User: Which surface of the 30S ribosomal protein S9 from a Candidatus Diapherotrites archaeon does this 83-residue minibinder cover?

Target: MVDKKKKRKGITSKAKKKEAKARAVVRKGRGIVRINHRNMLTIQPEYMLEYVREPLEIAGPLAGEVNIEVKVHGGGFMGQMVAARSAIAKSLVEFRGDEKLKKRMLAYDRMMLVDDPRRVEPKKPLGRKARKKRQLSRR

Starting binder: MSEEEIRRREENLKALVELFAESGAGSPRLIIRIFRRALRELPLSDAVVSNFRAAAELLKDDPELLREFEEVFEEALRAEERQ

Reply: It covers a mostly helical patch. The target's Y47, Y51, F77, M78 and M111 offer aromatic and nonpolar surface, mainly to the binder's first helix, while the acidic E46, E50, E54 and E57 face its second. A binder loop between them reaches the target's Y108. All structures and effects on binding here come from a computer model, with nothing measured. Each step is compared with the incumbent, the best design so far.

User: How does R9E fare?

Reply: The calculation strongly disfavors it. The binder's R9, in the first helix, hydrogen-bonds to the target's Q44, rests on P45 and makes a backbone hydrogen bond with Y47. With glutamate there, the model finds no reliable pose. A negative charge may be unwelcome so near the target's acidic stretch.

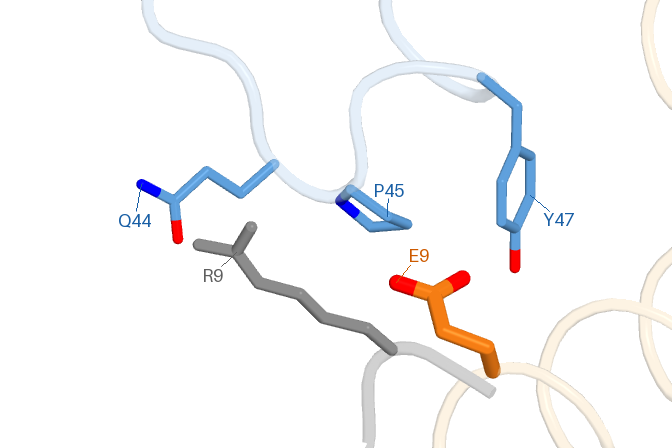
R9E beside the target's Q44, P45 and Y47, with the old side chain gray, the new one orange and target residues blue. Each close-up shows one of several predicted models, with close polar atoms joined by dashes; a bond that most other predictions lack is treated as absent in the text.

User: What about I34L, in the second helix?

Reply: It is heavily disfavored. The binder's I34 lies against the target's Y47, and with leucine the complex becomes uncertain. The two side chains are equally large and similarly greasy, so the position of the branch probably matters to the fit.

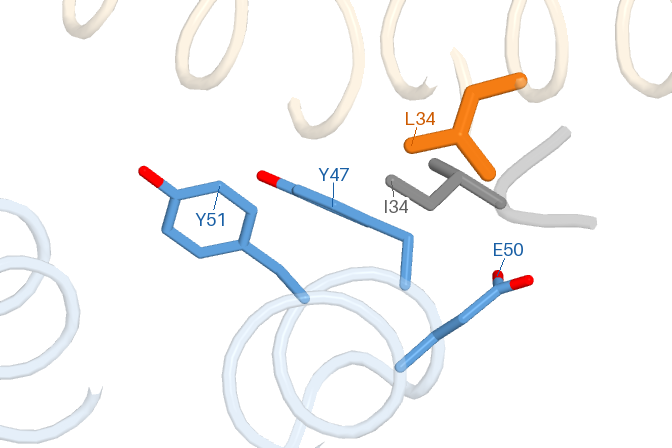
I34L with the target's Y47, E50 and Y51.

User: And L30H?

Reply: This swap is also disfavored by a wide margin. The binder's L30, early in the second helix, nestles among the target's E50, Y51 and E54. The variant has no dependable placement, perhaps because a flat, polar ring is a poor substitute for leucine against tyrosine and the glutamates' carbon stems.

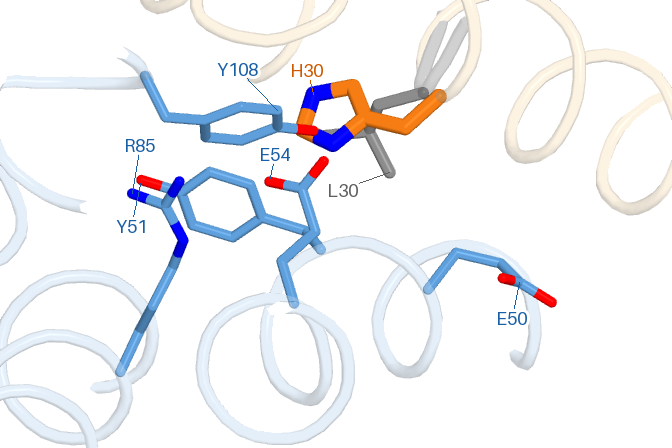
L30H overlaid on the earlier pose, with the target's E50, Y51, E54, R85 and Y108.

User: The next step pairs L19A with E41D.

Reply: The calculation weighs heavily against the pair. In the first helix, L19 touches the target's Y51 and M111. In the second, E41 hydrogen-bonds to the backbone of E46 and Y47, despite sharing E46's charge. Both swaps shorten a side chain, and either could account for the failure to settle on a pose.

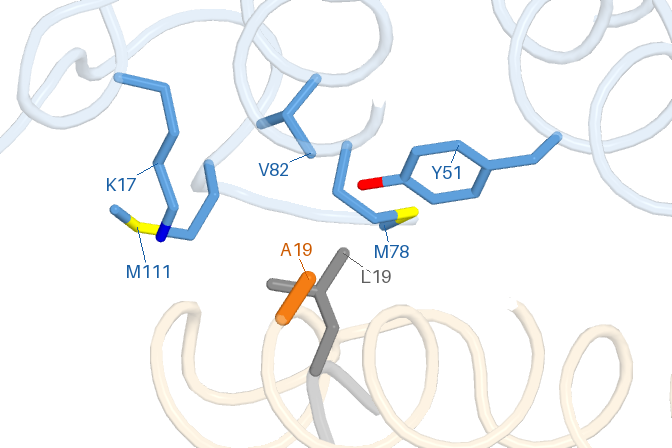
L19A with the target's K17, Y51, M78, V82 and M111.

User: What does L16M do?

Reply: It is strongly disfavored. The binder's L16, midway along the first helix, fits among the target's Y47, Y51 and M78. Methionine is nonpolar too, yet gives no trustworthy complex, which suggests that this spot suits leucine's particular shape.

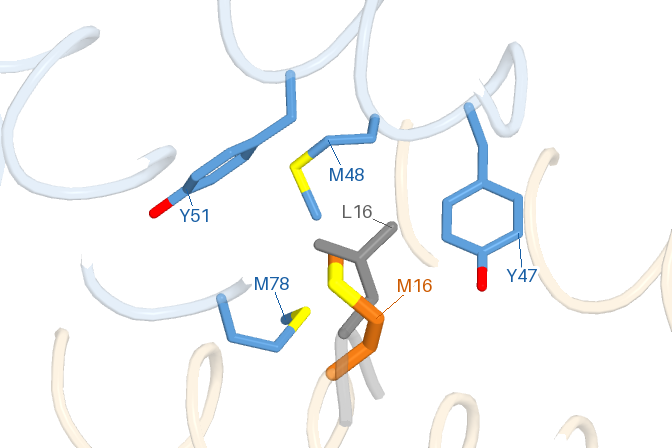
L16M among the target's Y47, M48, Y51 and M78.

User: How about E41H?

Reply: That is sharply disfavored, and the binder's placement becomes unclear. Histidine removes the negative charge beside the target's E46, but also the carboxylate that can accept hydrogen bonds from the backbone of E46 and Y47. Glutamate's reach and bonding may outweigh the repulsion in this design.

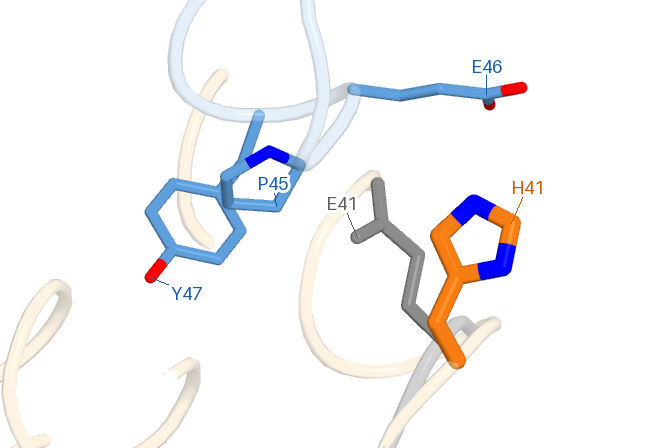
E41H superimposed on the earlier pose, with the target's P45, E46 and Y47.

User: What happens with G26W and R33N together?

Reply: The calculation disfavors them by a large margin. The binder's loop residue G26 only grazes the target's Y108, while R33 in the second helix forms salt bridges with E50, E54 and E57. No convincing pose remains. Tryptophan may crowd the loop and asparagine cannot form salt bridges, but this step cannot separate their effects.

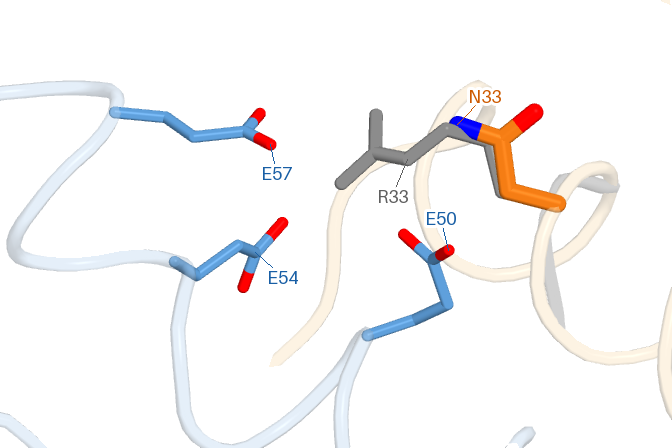
R33N placed on the earlier pose, with the target's E50, E54 and E57.

User: And N12Q, in the first helix?

Reply: It is strongly favored by the calculation and becomes the incumbent. Both asparagine and glutamine lean on the target's F77, and the binder's S27 loses a hydrogen bond to Y108, so the contacts do not explain the gain. Glutamine's extra carbon may sit better against the ring, and it generally suits helices better than asparagine.

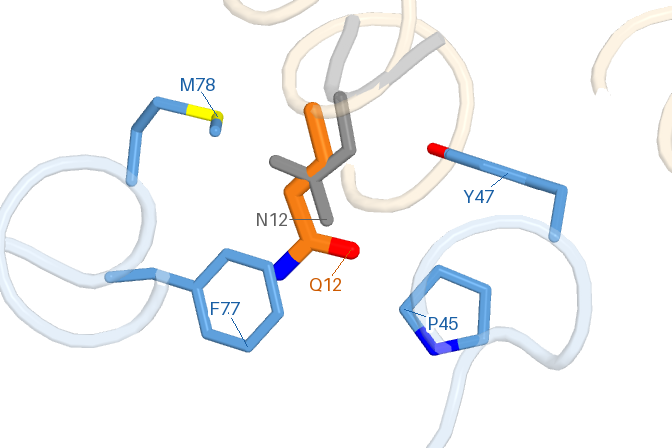
N12Q with the target's P45, Y47, F77 and M78.

User: From that design, what does Q12L give?

Reply: It is disfavored, so Q12 stays. Leucine keeps the contact with the target's F77 and adds P45 and Y47, while the binder's R9 loses its hydrogen bond to Q44. Touching more of the target is no guarantee of stronger predicted binding, and a polar tip may suit this position better.

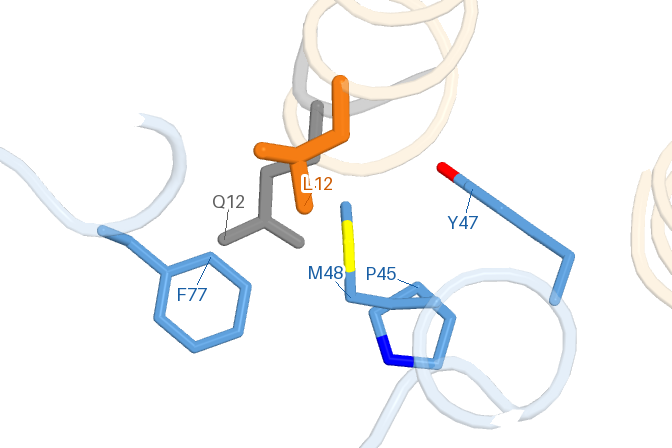
Q12L with the target's P45, Y47, M48 and F77.

User: Next come L13F and A38S.

Reply: Together they are heavily disfavored. The binder's L13 and A38 meet the target's Y47 from different helices, and L13 also makes a backbone hydrogen bond with it. The model cannot place the variant reliably. Extra bulk on one side of the tyrosine or a hydroxyl on the other could be responsible.

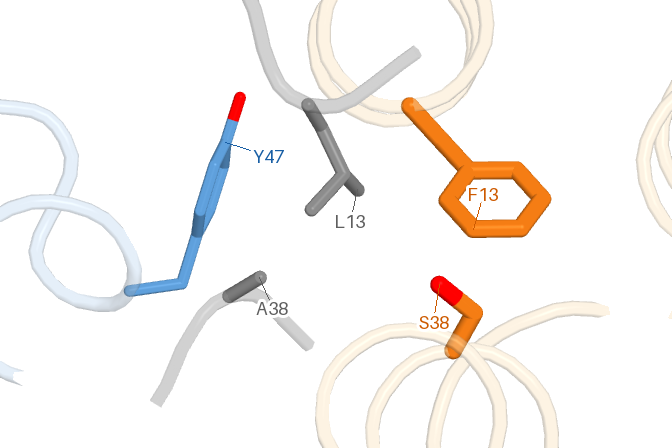
L13F and A38S around the target's Y47.

User: What about L16I with R37S?

Reply: The calculation comes down hard against them, leaving the pose unresolved. In the incumbent, L16 touches the target's Y47, M48, Y51 and M78. R37, in the second helix, lies along Y47 and forms a salt bridge with E50, though near the positive R53. Isoleucine changes the nonpolar shape, while serine gives up both reach and charge. Either may be costly.

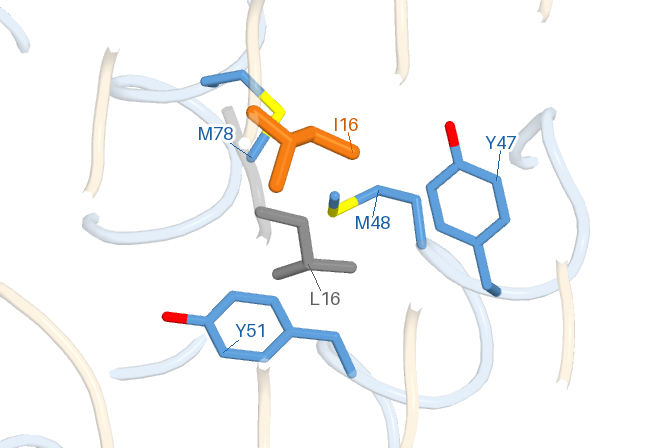
L16I among the target's Y47, M48, Y51 and M78.

User: How does G24Q turn out?

Reply: It is strongly disfavored. Neither residue at this binder loop position keeps a consistent contact with the target, and the binder's E22 even gains a salt bridge to K17. The contacts leave the result unexplained, although the turn may need a backbone shape that glycine adopts more easily.

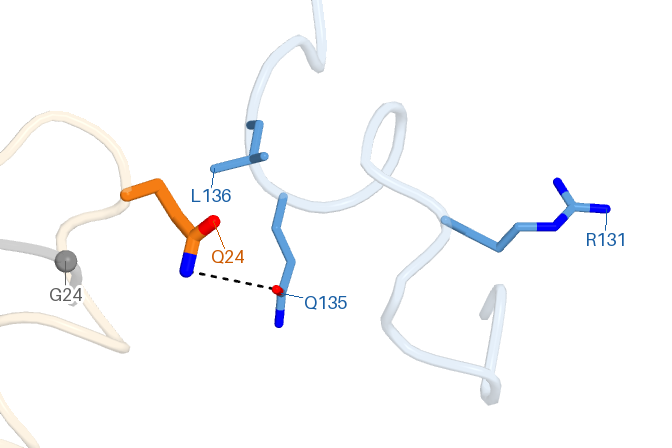
G24Q with the target's R131, Q135 and L136.

User: And L19I with S27L?

Reply: That pair is disfavored by a wide margin. I19 keeps the target's Y51 but trades M111 for V82, and L27 in the loop touches D109 as well as Y108. The binder gains an E22 salt bridge to K17 and an S23 hydrogen bond to D109, but loses the hydrogen bonds from R9 to Q44 and from L13 to Y47. Gains near the loop may come at the expense of the first helix's seating, though neither swap can be singled out.

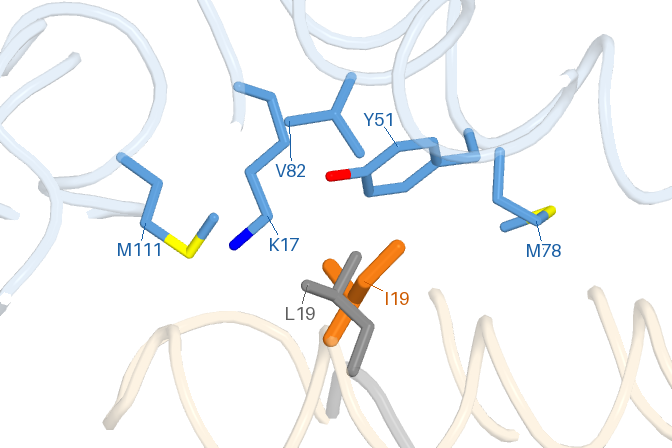
L19I with the target's K17, Y51, M78, V82 and M111.

User: What do L19V and F20N do?

Reply: They are sharply disfavored, with no credible complex predicted. The binder's L19 and F20 both cover the target's Y51, and L19 also reaches M111. A smaller valine beside a polar asparagine probably leaves that tyrosine poorly covered.

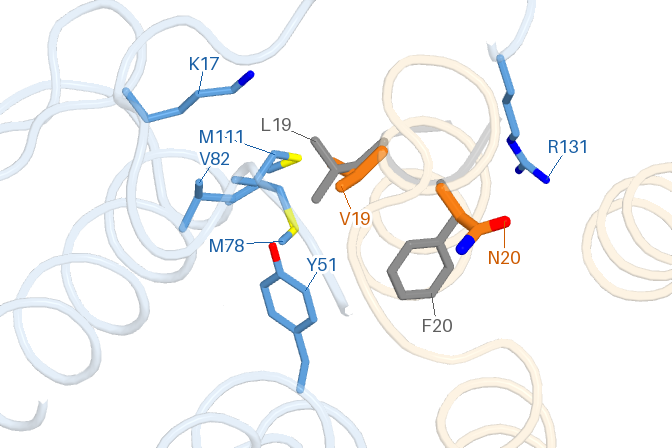
L19V and F20N overlaid on the earlier pose, with the target's K17, Y51, M78, V82, M111 and R131.

User: How about L19F with R37Q?

Reply: The calculation is about neutral, and the incumbent stays. F19 adds the target's M78 and V82 to Y51 and M111. Q37 still touches Y47 and exchanges the E50 salt bridge for a hydrogen bond to E46. The binder shifts, so Q12 reaches P45 and S27 bonds to Y108, while A15 leaves M78 and L16 leaves Y51. These gains and losses may cancel.

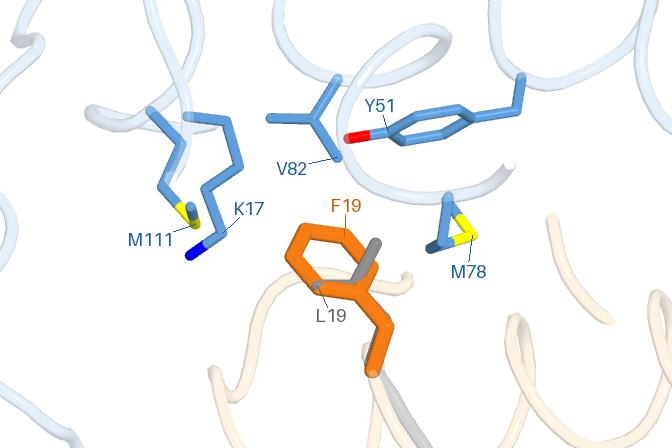
L19F with the old binder laid onto the new pose, beside the target's K17, Y51, M78, V82 and M111.

User: What comes of R9Q with L44V?

Reply: The pair is favored and joins N12Q in the new incumbent. Q9 gives up the hydrogen bond to the target's Q44 but keeps the P45 contact and the backbone bond with Y47, and Q12 now touches P45 too. The binder's position 44, in a loop, makes no lasting target contact with either side chain. A better fit around P45 is plausible, but neither swap is tested alone.

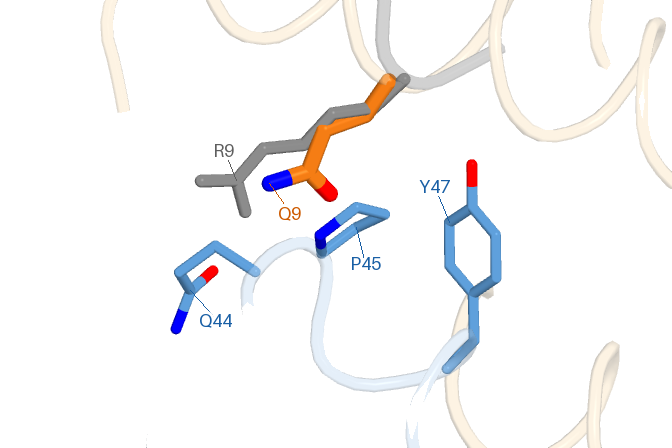
R9Q with the target's Q44, P45 and Y47.

User: And Q9I with Q12D?

Reply: The calculation strongly disfavors this step and yields no dependable pose. Both binder glutamines rest on the target's P45, with Q12 also against F77. Isoleucine brings branching close to the backbone, and aspartate puts a short, charged group by nonpolar surface. Either could spoil the fit.

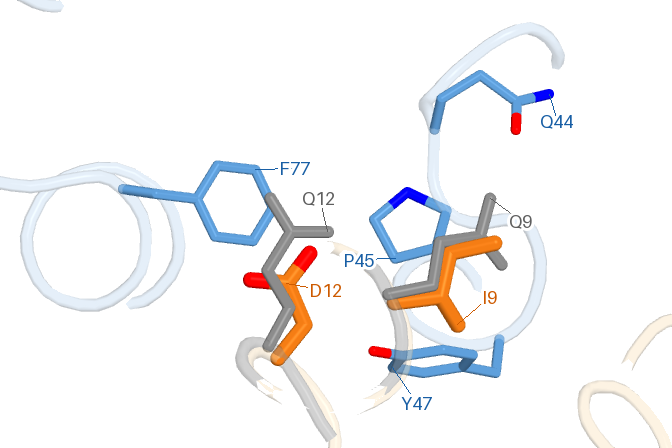
Q9I and Q12D superimposed on the earlier pose, with the target's Q44, P45, Y47 and F77.

User: What does A15G do?

Reply: The calculation is roughly indifferent, so A15 is kept. Alanine in the binder's first helix touches the target's M78, whereas glycine only brushes it. That methyl group apparently contributes little.

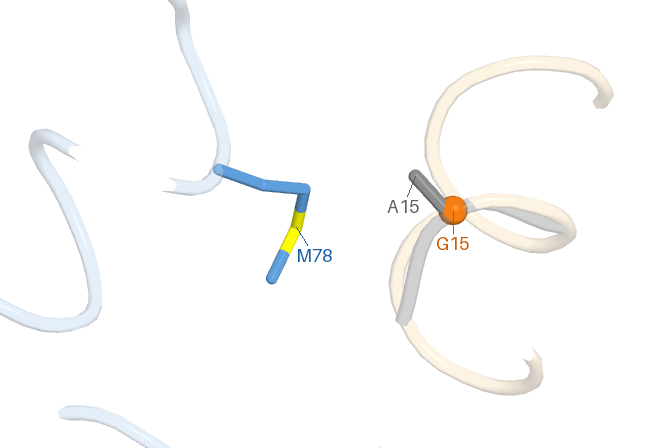
A15G beside the target's M78.

User: Which design comes out best overall?

Reply: The one carrying R9Q, N12Q and L44V. The calculation strongly favors it over the start and models its interface with confidence.

Final binder: MSEEEIRRQEEQLKALVELFAESGAGSPRLIIRIFRRALRELPVSDAVVSNFRAAAELLKDDPELLREFEEVFEEALRAEERQ

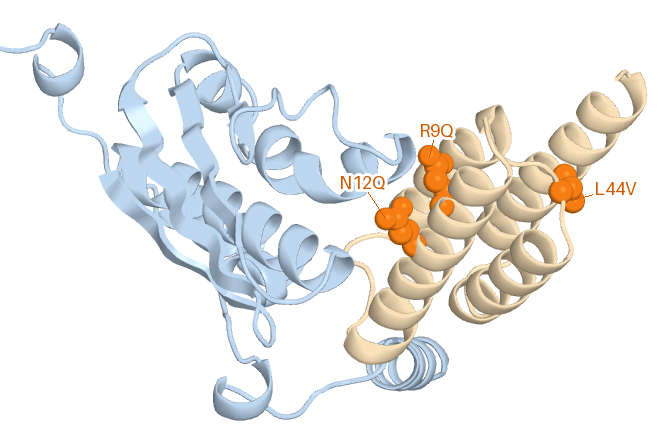
The whole final complex, with the target pale blue, the binder pale orange and side chains that differ from the start as orange spheres.

User: So what does this target want from a binder?

Reply: The predictions favor closely fitted nonpolar side chains around the target's Y47 and Y51, supplied by the binder's L13, L16, L19, F20, L30, I34 and A38. Shape matters, since even L16M and I34L are disfavored. Position 19 accepts phenylalanine alongside R37Q, while its smaller or beta-branched replacements appear only in disfavored pairs.

By the target's P45 and F77, the predictions favor glutamine at binder position 12 and, with less direct evidence, at 9. Along the acidic stretch, the best design keeps R33 and R37 for salt bridges, though the charge at 37 may be replaceable. Glutamate is preferred to histidine at 41, even though its hydrogen bonds are absent from the final model.

For predicted binding, avoid a negative charge at 9, histidine at 30 and glutamine in place of the loop's G24. Added contacts alone are a poor guide, because the calculation seems to reward keeping both helices seated around the target's tyrosines.